A tryptophan in a loop was the most distinctive residue of this site on a redoxin domain protein from Acidobacteriota. A leucine, a methionine and several glutamates lay nearby.

Target sequence: MLVGAAAAADRQAVRADLQPPAERKAAPEFALRDSSGRSVSLKKFRGKVVLLDFWALWCHGCKEEIPWFVEFQRKYGSKGLTVVGVSLDEEGWKVVRPFLAKASIPYRILLGNEATAKKYGTENMPDAFLIDRHGRIAATYVGLVDRGNVEANLRTMLNAD

The starting design, an 85-residue minibinder: NKKLSQEEKEQAAGLKFHMKRFILRIEKEVKDARKSGDKKALQAALTEMIKKYAEFKEKAKKFNQNKETAKILGDLLDKLRKIFN

Backbone model:
Amino acid sequence: MLVGAAAAADRQAVRADLQPPAERKAAPEFALRDSSGRSVSLKKFRGKVVLLDFWALWCHGCKEEIPWFVEFQRKYGSKGLTVVGVSLDEEGWKVVRPFLAKASIPYRILLGNEATAKKYGTENMPDAFLIDRHGRIAATYVGLVDRGNVEANLRTMLNAD
Amino acid sequence: NKKLSQEEKEQAAGLKFHMKRFILRIEKEVKDARKSGDKKALQAALTEMIKKYAEFKEKAKKFNQNKETAKILGDLLDKLRKIFN
Repeated sequence: MLVGAAAAADRQAVRADLQPPAERKAAPEFALRDSSGRSVSLKKFRGKVVLLDFWALWCHGCKEEIPWFVEFQRKYGSKGLTVVGVSLDEEGWKVVRPFLAKASIPYRILLGNEATAKKYGTENMPDAFLIDRHGRIAATYVGLVDRGNVEANLRTMLNAD
Repeated sequence: NKKLSQEEKEQAAGLKFHMKRFILRIEKEVKDARKSGDKKALQAALTEMIKKYAEFKEKAKKFNQNKETAKILGDLLDKLRKIFN
């Protein structure tokens, strides 16, 4: 019958299955600047499992994920995980830098652009990608991630050769 | 001309982002459908555009008291509407 109060967020947490290595496609390349102005490219992370997270300050679901990704970086960083956050905030560092000053984020934050968002097909956020040690997309999450699913997948990838 | 709160600024930024991304996708879908002659794809794109236009227009109403934001959102709504002429 009628559901009383509908949940404020009606989206389910997103799960993904890892693509078999033979089916994986190269992640689109980028070179984006960090808060110090240094250029960081995806190629820098060959040999590591990358959790690439497209986010923005206006995106509530994105901000819900940040504590989880902070924990993943702390827990799995020494095992070969690197989390990379790409901000799609139009105002850029003007709004992102004050946020980072208050947040304790141990992973790289880069300022994205229209071209990079287009290459990854990011229409809505949050969007996240698990990228294997060879730079290929193993899983794509469109929407608020299921934390346990992301963690299980990245652990599998970290244990693979 | 009413100033936006921080929360309203974030809501407007999100709406602008979603509108711009949708416009880019639907433009490509329409272009591809016209090039291939795929009338079913063209009709699906039109149907989705009408639905999203109404949704975006409704969401944009809360920013009508801020002239700069209303103009930006209005221009995006106009651009979306013109894709099908």

All structures and binding outcomes described here came from computation, and none was measured.

The binder met the target through its first helix, where every swap below was made. Its Glu10, Ala13, Phe17 and His18 lay against the target's Trp58, while its Lys16, Lys20, Arg21 and Arg25 paired with target glutamates. Each variant was built from, and compared with, the best design so far, called the incumbent.

Glutamate was tried in place of Arg21, which had formed a salt bridge with the target's Glu114, touched Ala117 and Glu123, and hydrogen-bonded to the Thr122 backbone. Predicted binding dropped. The variant could not be placed reliably, plausibly because an acid now faced two target glutamates.

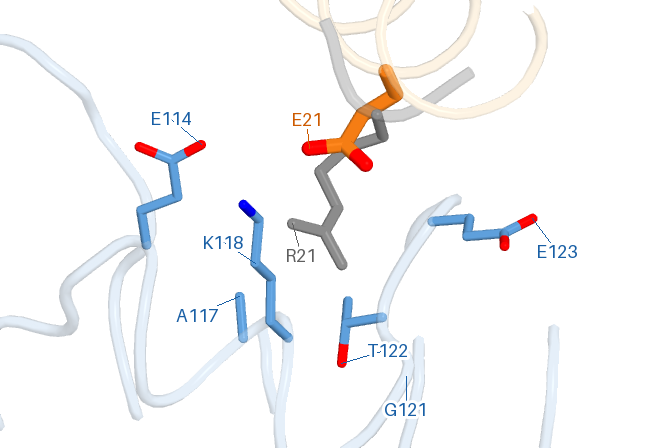
Glutamate in place of Arg21 near Glu114, Thr122 and Glu123, with the old side chain gray, the new one orange and target residues blue. In every panel, a dashed line is a polar contact in that particular model; the description keeps to bonds found in a majority of the models.

A variant with histidine in place of Lys16, a salt-bridge partner of the target's Glu90, was set against the incumbent. Its modelled binding was about the same, and lysine stayed. Histidine rested against Glu90 without the bridge, while the binder's Lys20 gained one to target Glu114, perhaps offsetting some lost packing around Glu123.

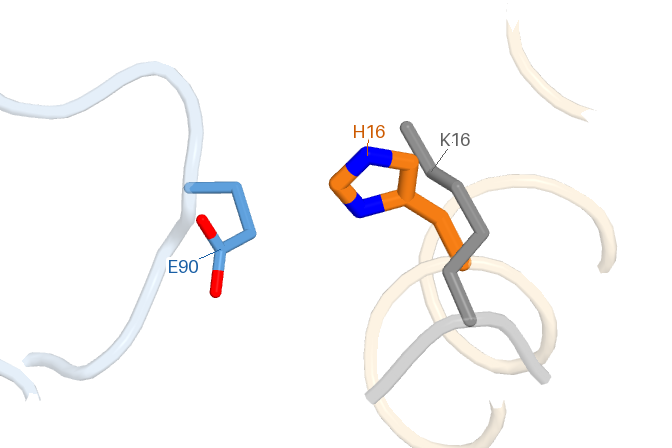
Histidine in place of Lys16, beside target Glu90.

With tyrosine in place of Lys16, again facing Glu90, much predicted affinity was lost. No dependable pose emerged. Since histidine had been tolerated, the larger ring was a likelier cause than the missing charge.

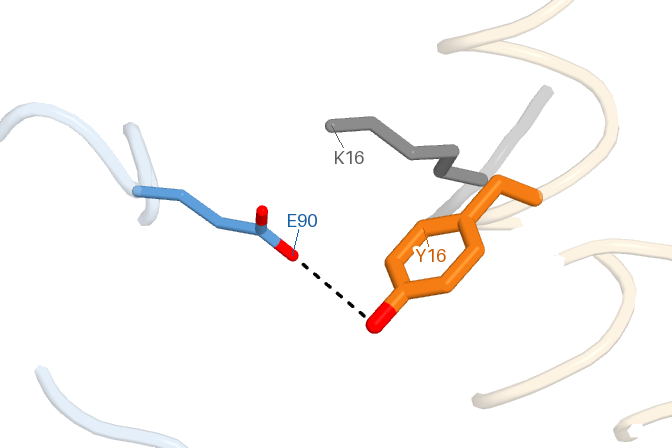
Tyrosine in place of Lys16, beside target Glu90.

The binder was given aspartate in place of Glu10, which had leaned on the target's Trp58. The computed outcome was an improvement, and this variant became the incumbent. Asp10 still touched Trp58, the binder's His18 no longer did, and its Phe17 gained contact with target Thr122 and Asn124. The shorter acid may have let the helix settle differently.

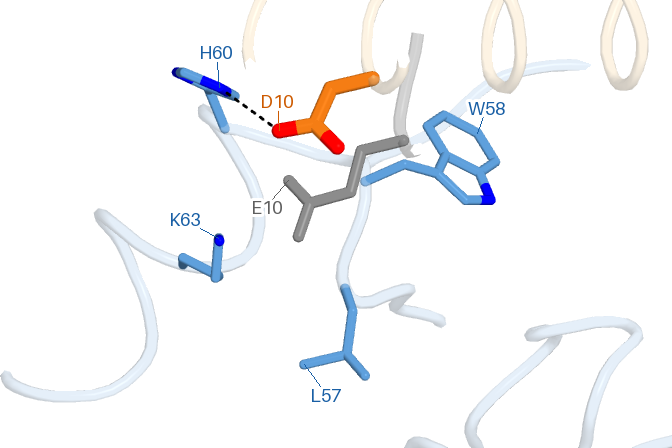
Aspartate in place of Glu10, near target Trp58 and His60.

Serine was tried in place of Ala13, whose methyl group sat against the target's Trp58. Binding fell steeply, per the model, and the complex was left uncertain. A hydroxyl pressed against the ring would probably give up water without finding a good partner.

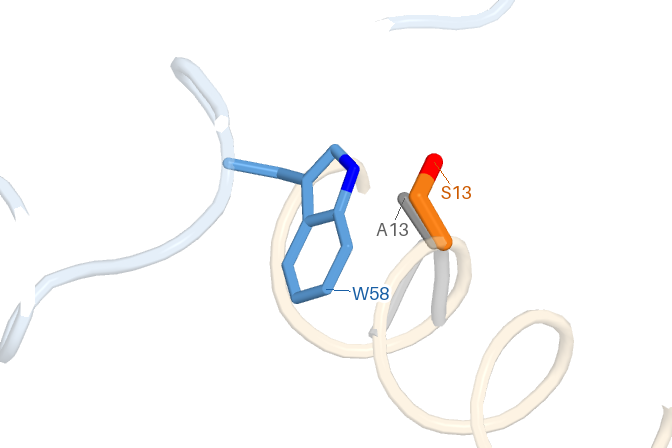
Serine in place of Ala13 beside target Trp58, laid onto the earlier design's pose.

Arg25 had lain along the target's Glu123 and formed a salt bridge with it. Set against the incumbent, a variant with alanine in place of Arg25 was far inferior in predicted binding. Alanine made no lasting contact, and the binder's Phe17 and Arg21 lost their packing against target Thr122 and Ala117, respectively. The arginine seemed to steady its neighbours too.

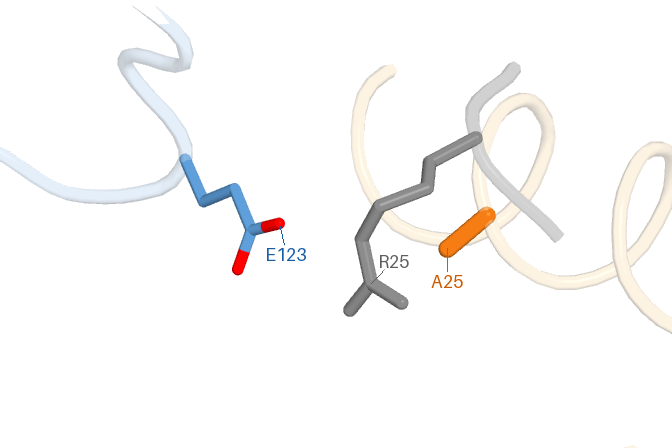
Alanine in place of Arg25, near target Glu123.

As a result of putting valine in place of Phe22, which only grazed the target's Glu123, modelled affinity was gained, and the swap was carried forward. Valine had just as little contact, so the interface offered no clear explanation.

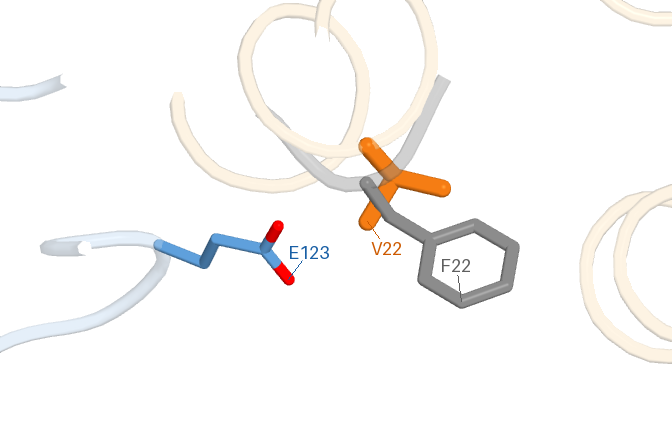
Valine in place of Phe22, near target Glu123.

The next swap put leucine in place of Phe17, whose ring nestled among the target's Trp58, Leu88, Glu123, Asn124 and Met125. The outcome was a large decline in predicted binding, with no trustworthy pose. Leucine, though hydrophobic, probably lacked the breadth and flatness to span these loop residues.

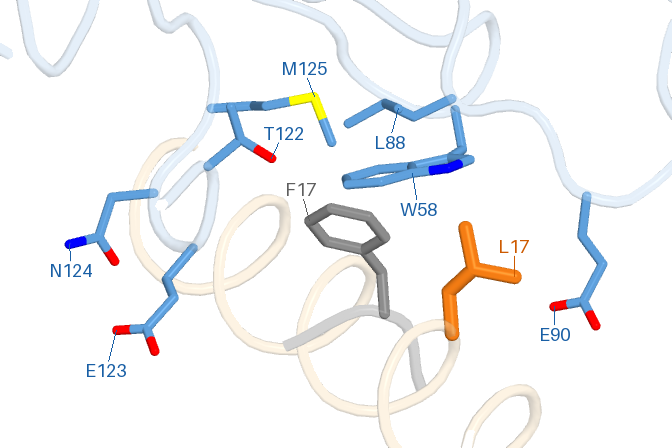
Leucine in place of Phe17, among target Trp58, Leu88 and Met125.

Alanine was tried in place of Asp10, which rested on the target's Trp58; binding dropped, per the model. Alanine kept that contact, though farther along the helix Lys28 parted from target Lys118. Touching the tryptophan was apparently only part of what aspartate offered.

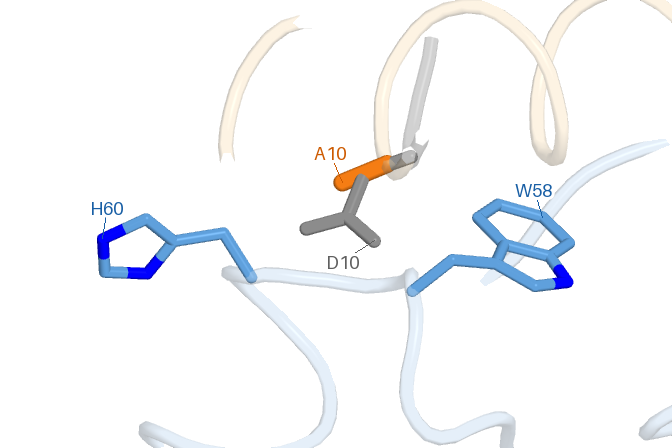
Alanine in place of Asp10, near target Trp58 and His60.

In the incumbent, Lys28 lay against Lys118 on a target helix. A variant with glutamate in place of Lys28 proved superior in computed binding and took over as incumbent. Glu28 formed a salt bridge with Lys118, so the gain probably came from turning repulsion between like charges into attraction.

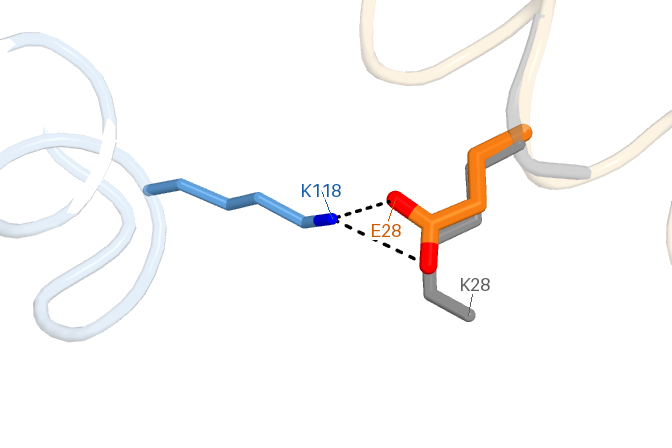
Glutamate in place of Lys28, beside target Lys118.

With tryptophan in place of Phe17, in the pocket lined by the target's Trp58, Leu88 and Met125, predicted affinity was lost. The new ring kept all the old contacts and also reached Glu90 and Thr122. Its extra bulk may have crowded the pocket.

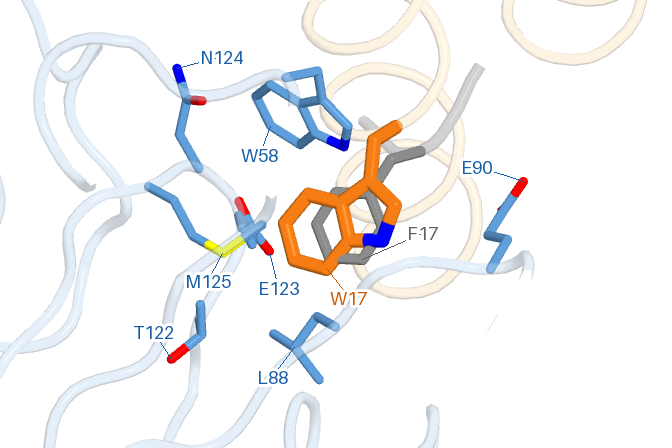
Tryptophan in place of Phe17, among target Trp58, Leu88, Glu90 and Met125.

Another swap placed asparagine in place of Arg25, the salt-bridge partner of target Glu123. The modelled outcome was a decline. Asparagine hydrogen-bonded to Glu123, and the binder's Arg21 regained contact with target Ala117 and the Thr122 backbone. A short, neutral amide seemed only a partial substitute for the long, charged side chain.

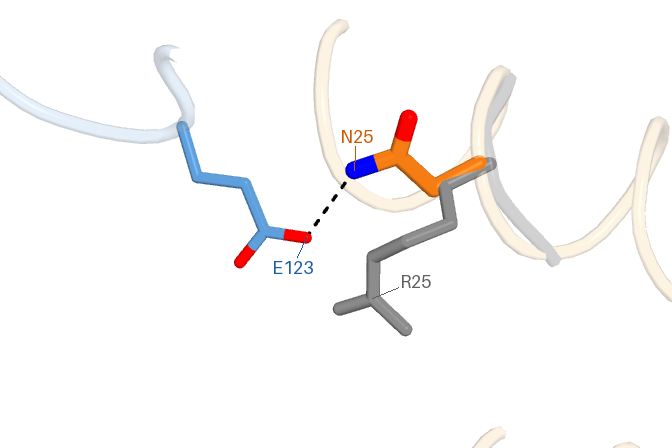
Asparagine in place of Arg25, beside target Glu123.

Serine was tried in place of Asp10, which in this incumbent touched the target's Trp58 and His60 and hydrogen-bonded to the latter. Predicted binding dropped. Serine bonded to the Trp58 backbone instead, and the binder's His18 to the backbone of target Glu123, but these apparently did not make up for losing the carboxylate's contacts.

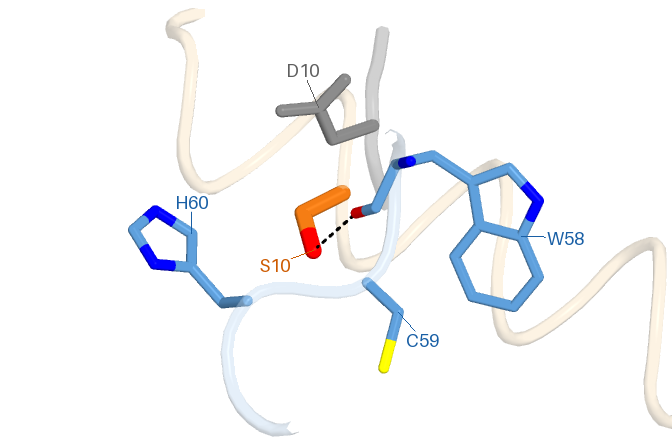
Serine in place of Asp10, near target Trp58, Cys59 and His60.

A variant with aspartate in place of Glu28, the partner of target Lys118, was set against the incumbent. The two were practically indistinguishable in modelled binding, and glutamate stayed. The salt bridge survived, suggesting that charge mattered more here than length.

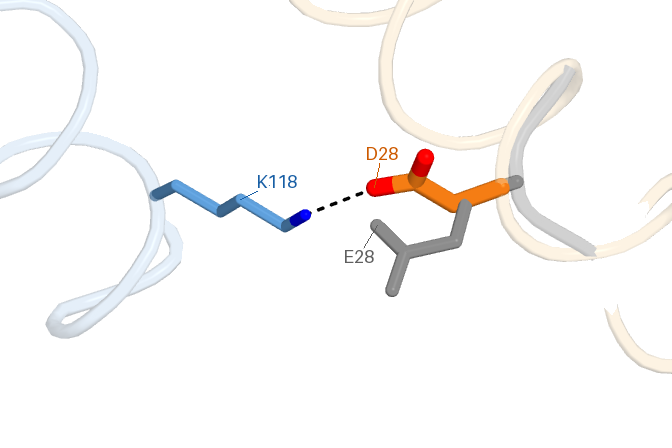
Aspartate in place of Glu28, beside target Lys118.

As a result of putting tryptophan in place of Glu28, opposite the same target lysine, a great deal of predicted affinity was lost. The binder found no well-defined position. A bulky neutral ring could not form the salt bridge and may also have got in the way.

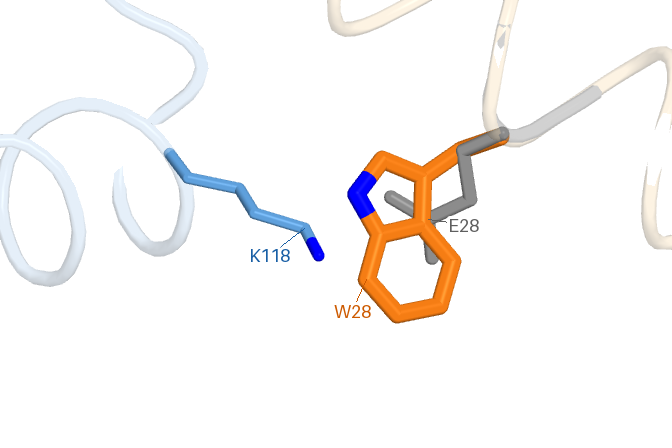
Tryptophan in place of Glu28 beside target Lys118, laid onto the earlier design's pose.

The binder then received aspartate in place of Phe17, the ring that contacted target Trp58, Leu88 and Glu123 through Met125. The computed outcome was a sharp decline, and the pose was unreliable. A small acid would probably leave the hydrophobic pocket unfilled while repelling Glu123.

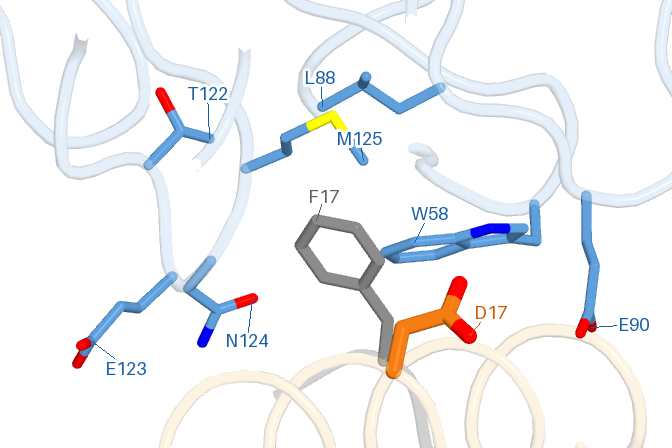
Aspartate in place of Phe17 among target Trp58, Leu88, Glu123 and Met125, laid onto the earlier design's pose.

Tryptophan was tried in place of Gly14, which just brushed the target's Trp58. Binding fell heavily, per the model, and no convincing complex appeared. The helix probably passed too close to Trp58 to leave room for a large side chain.

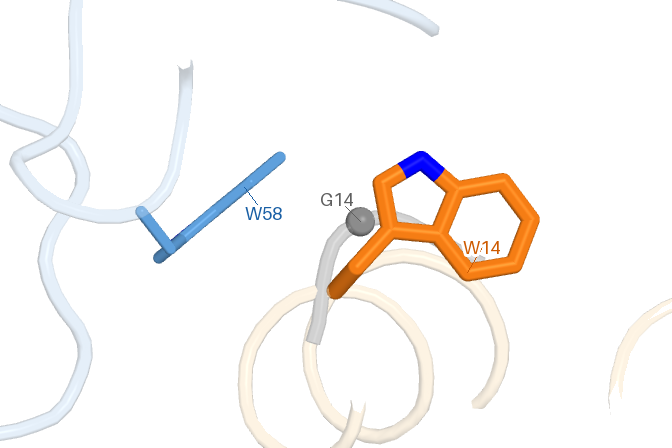
Tryptophan in place of Gly14, beside target Trp58.

A variant with tyrosine in place of Phe17, amid target Trp58, Leu88 and Met125, was compared with the incumbent, and its predicted binding was inferior. Tyrosine kept the ring's contacts and hydrogen-bonded to the target's Thr122 backbone, as did the binder's Arg21, which also touched Ala117. Burying the hydroxyl may have cost more than these contacts returned.

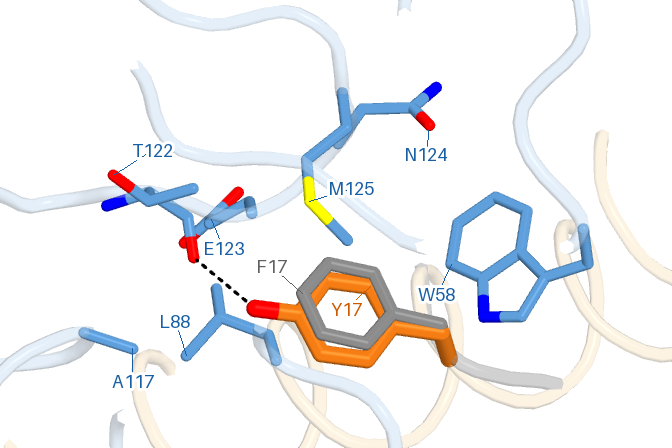
Tyrosine in place of Phe17 among target Trp58, Leu88, Thr122 and Met125, with the old binder laid onto the new pose.

The best design overall carried aspartate in place of Glu10, valine in place of Phe22 and glutamate in place of Lys28. It was predicted to bind far better than the start, with a confidently modelled interface.

Final sequence: NKKLSQEEKDQAAGLKFHMKRVILRIEEEVKDARKSGDKKALQAALTEMIKKYAEFKEKAKKFNQNKETAKILGDLLDKLRKIFN

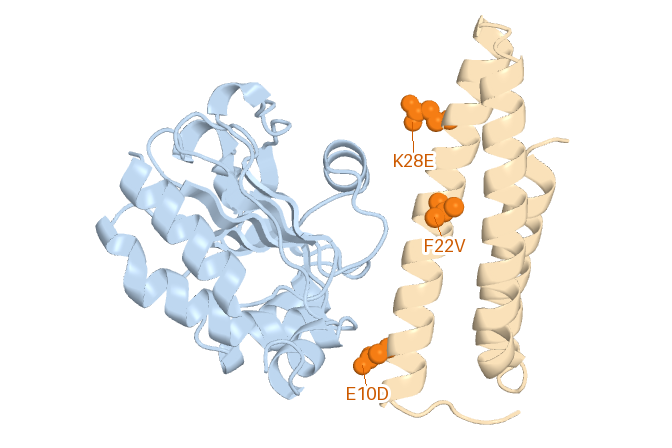
The final complex, with the target pale blue, the binder pale orange and side chains that differ from the start as orange spheres.

The predictions favored a helix with phenylalanine at position 17, set among the target's Trp58, Leu88 and Met125. Larger aromatics did worse there, and leucine and aspartate far worse. Beside Trp58 they favored small residues, alanine over serine at binder position 13 and glycine over tryptophan at 14. Aspartate, within reach of target His60, was the best residue tried at 10, and valine beat phenylalanine at 22 for unclear reasons.

Around that core, the predictions favored complementary charges: arginine at binder positions 21 and 25, facing the acidic patch around target Glu123, and either acid at 28, facing target Lys118. The binder's Lys16 and Lys20 paired with target Glu90, though histidine served about as well at 16. The choices to avoid were an acid at 21, short neutral side chains at 25, and large rings at 16 or 28.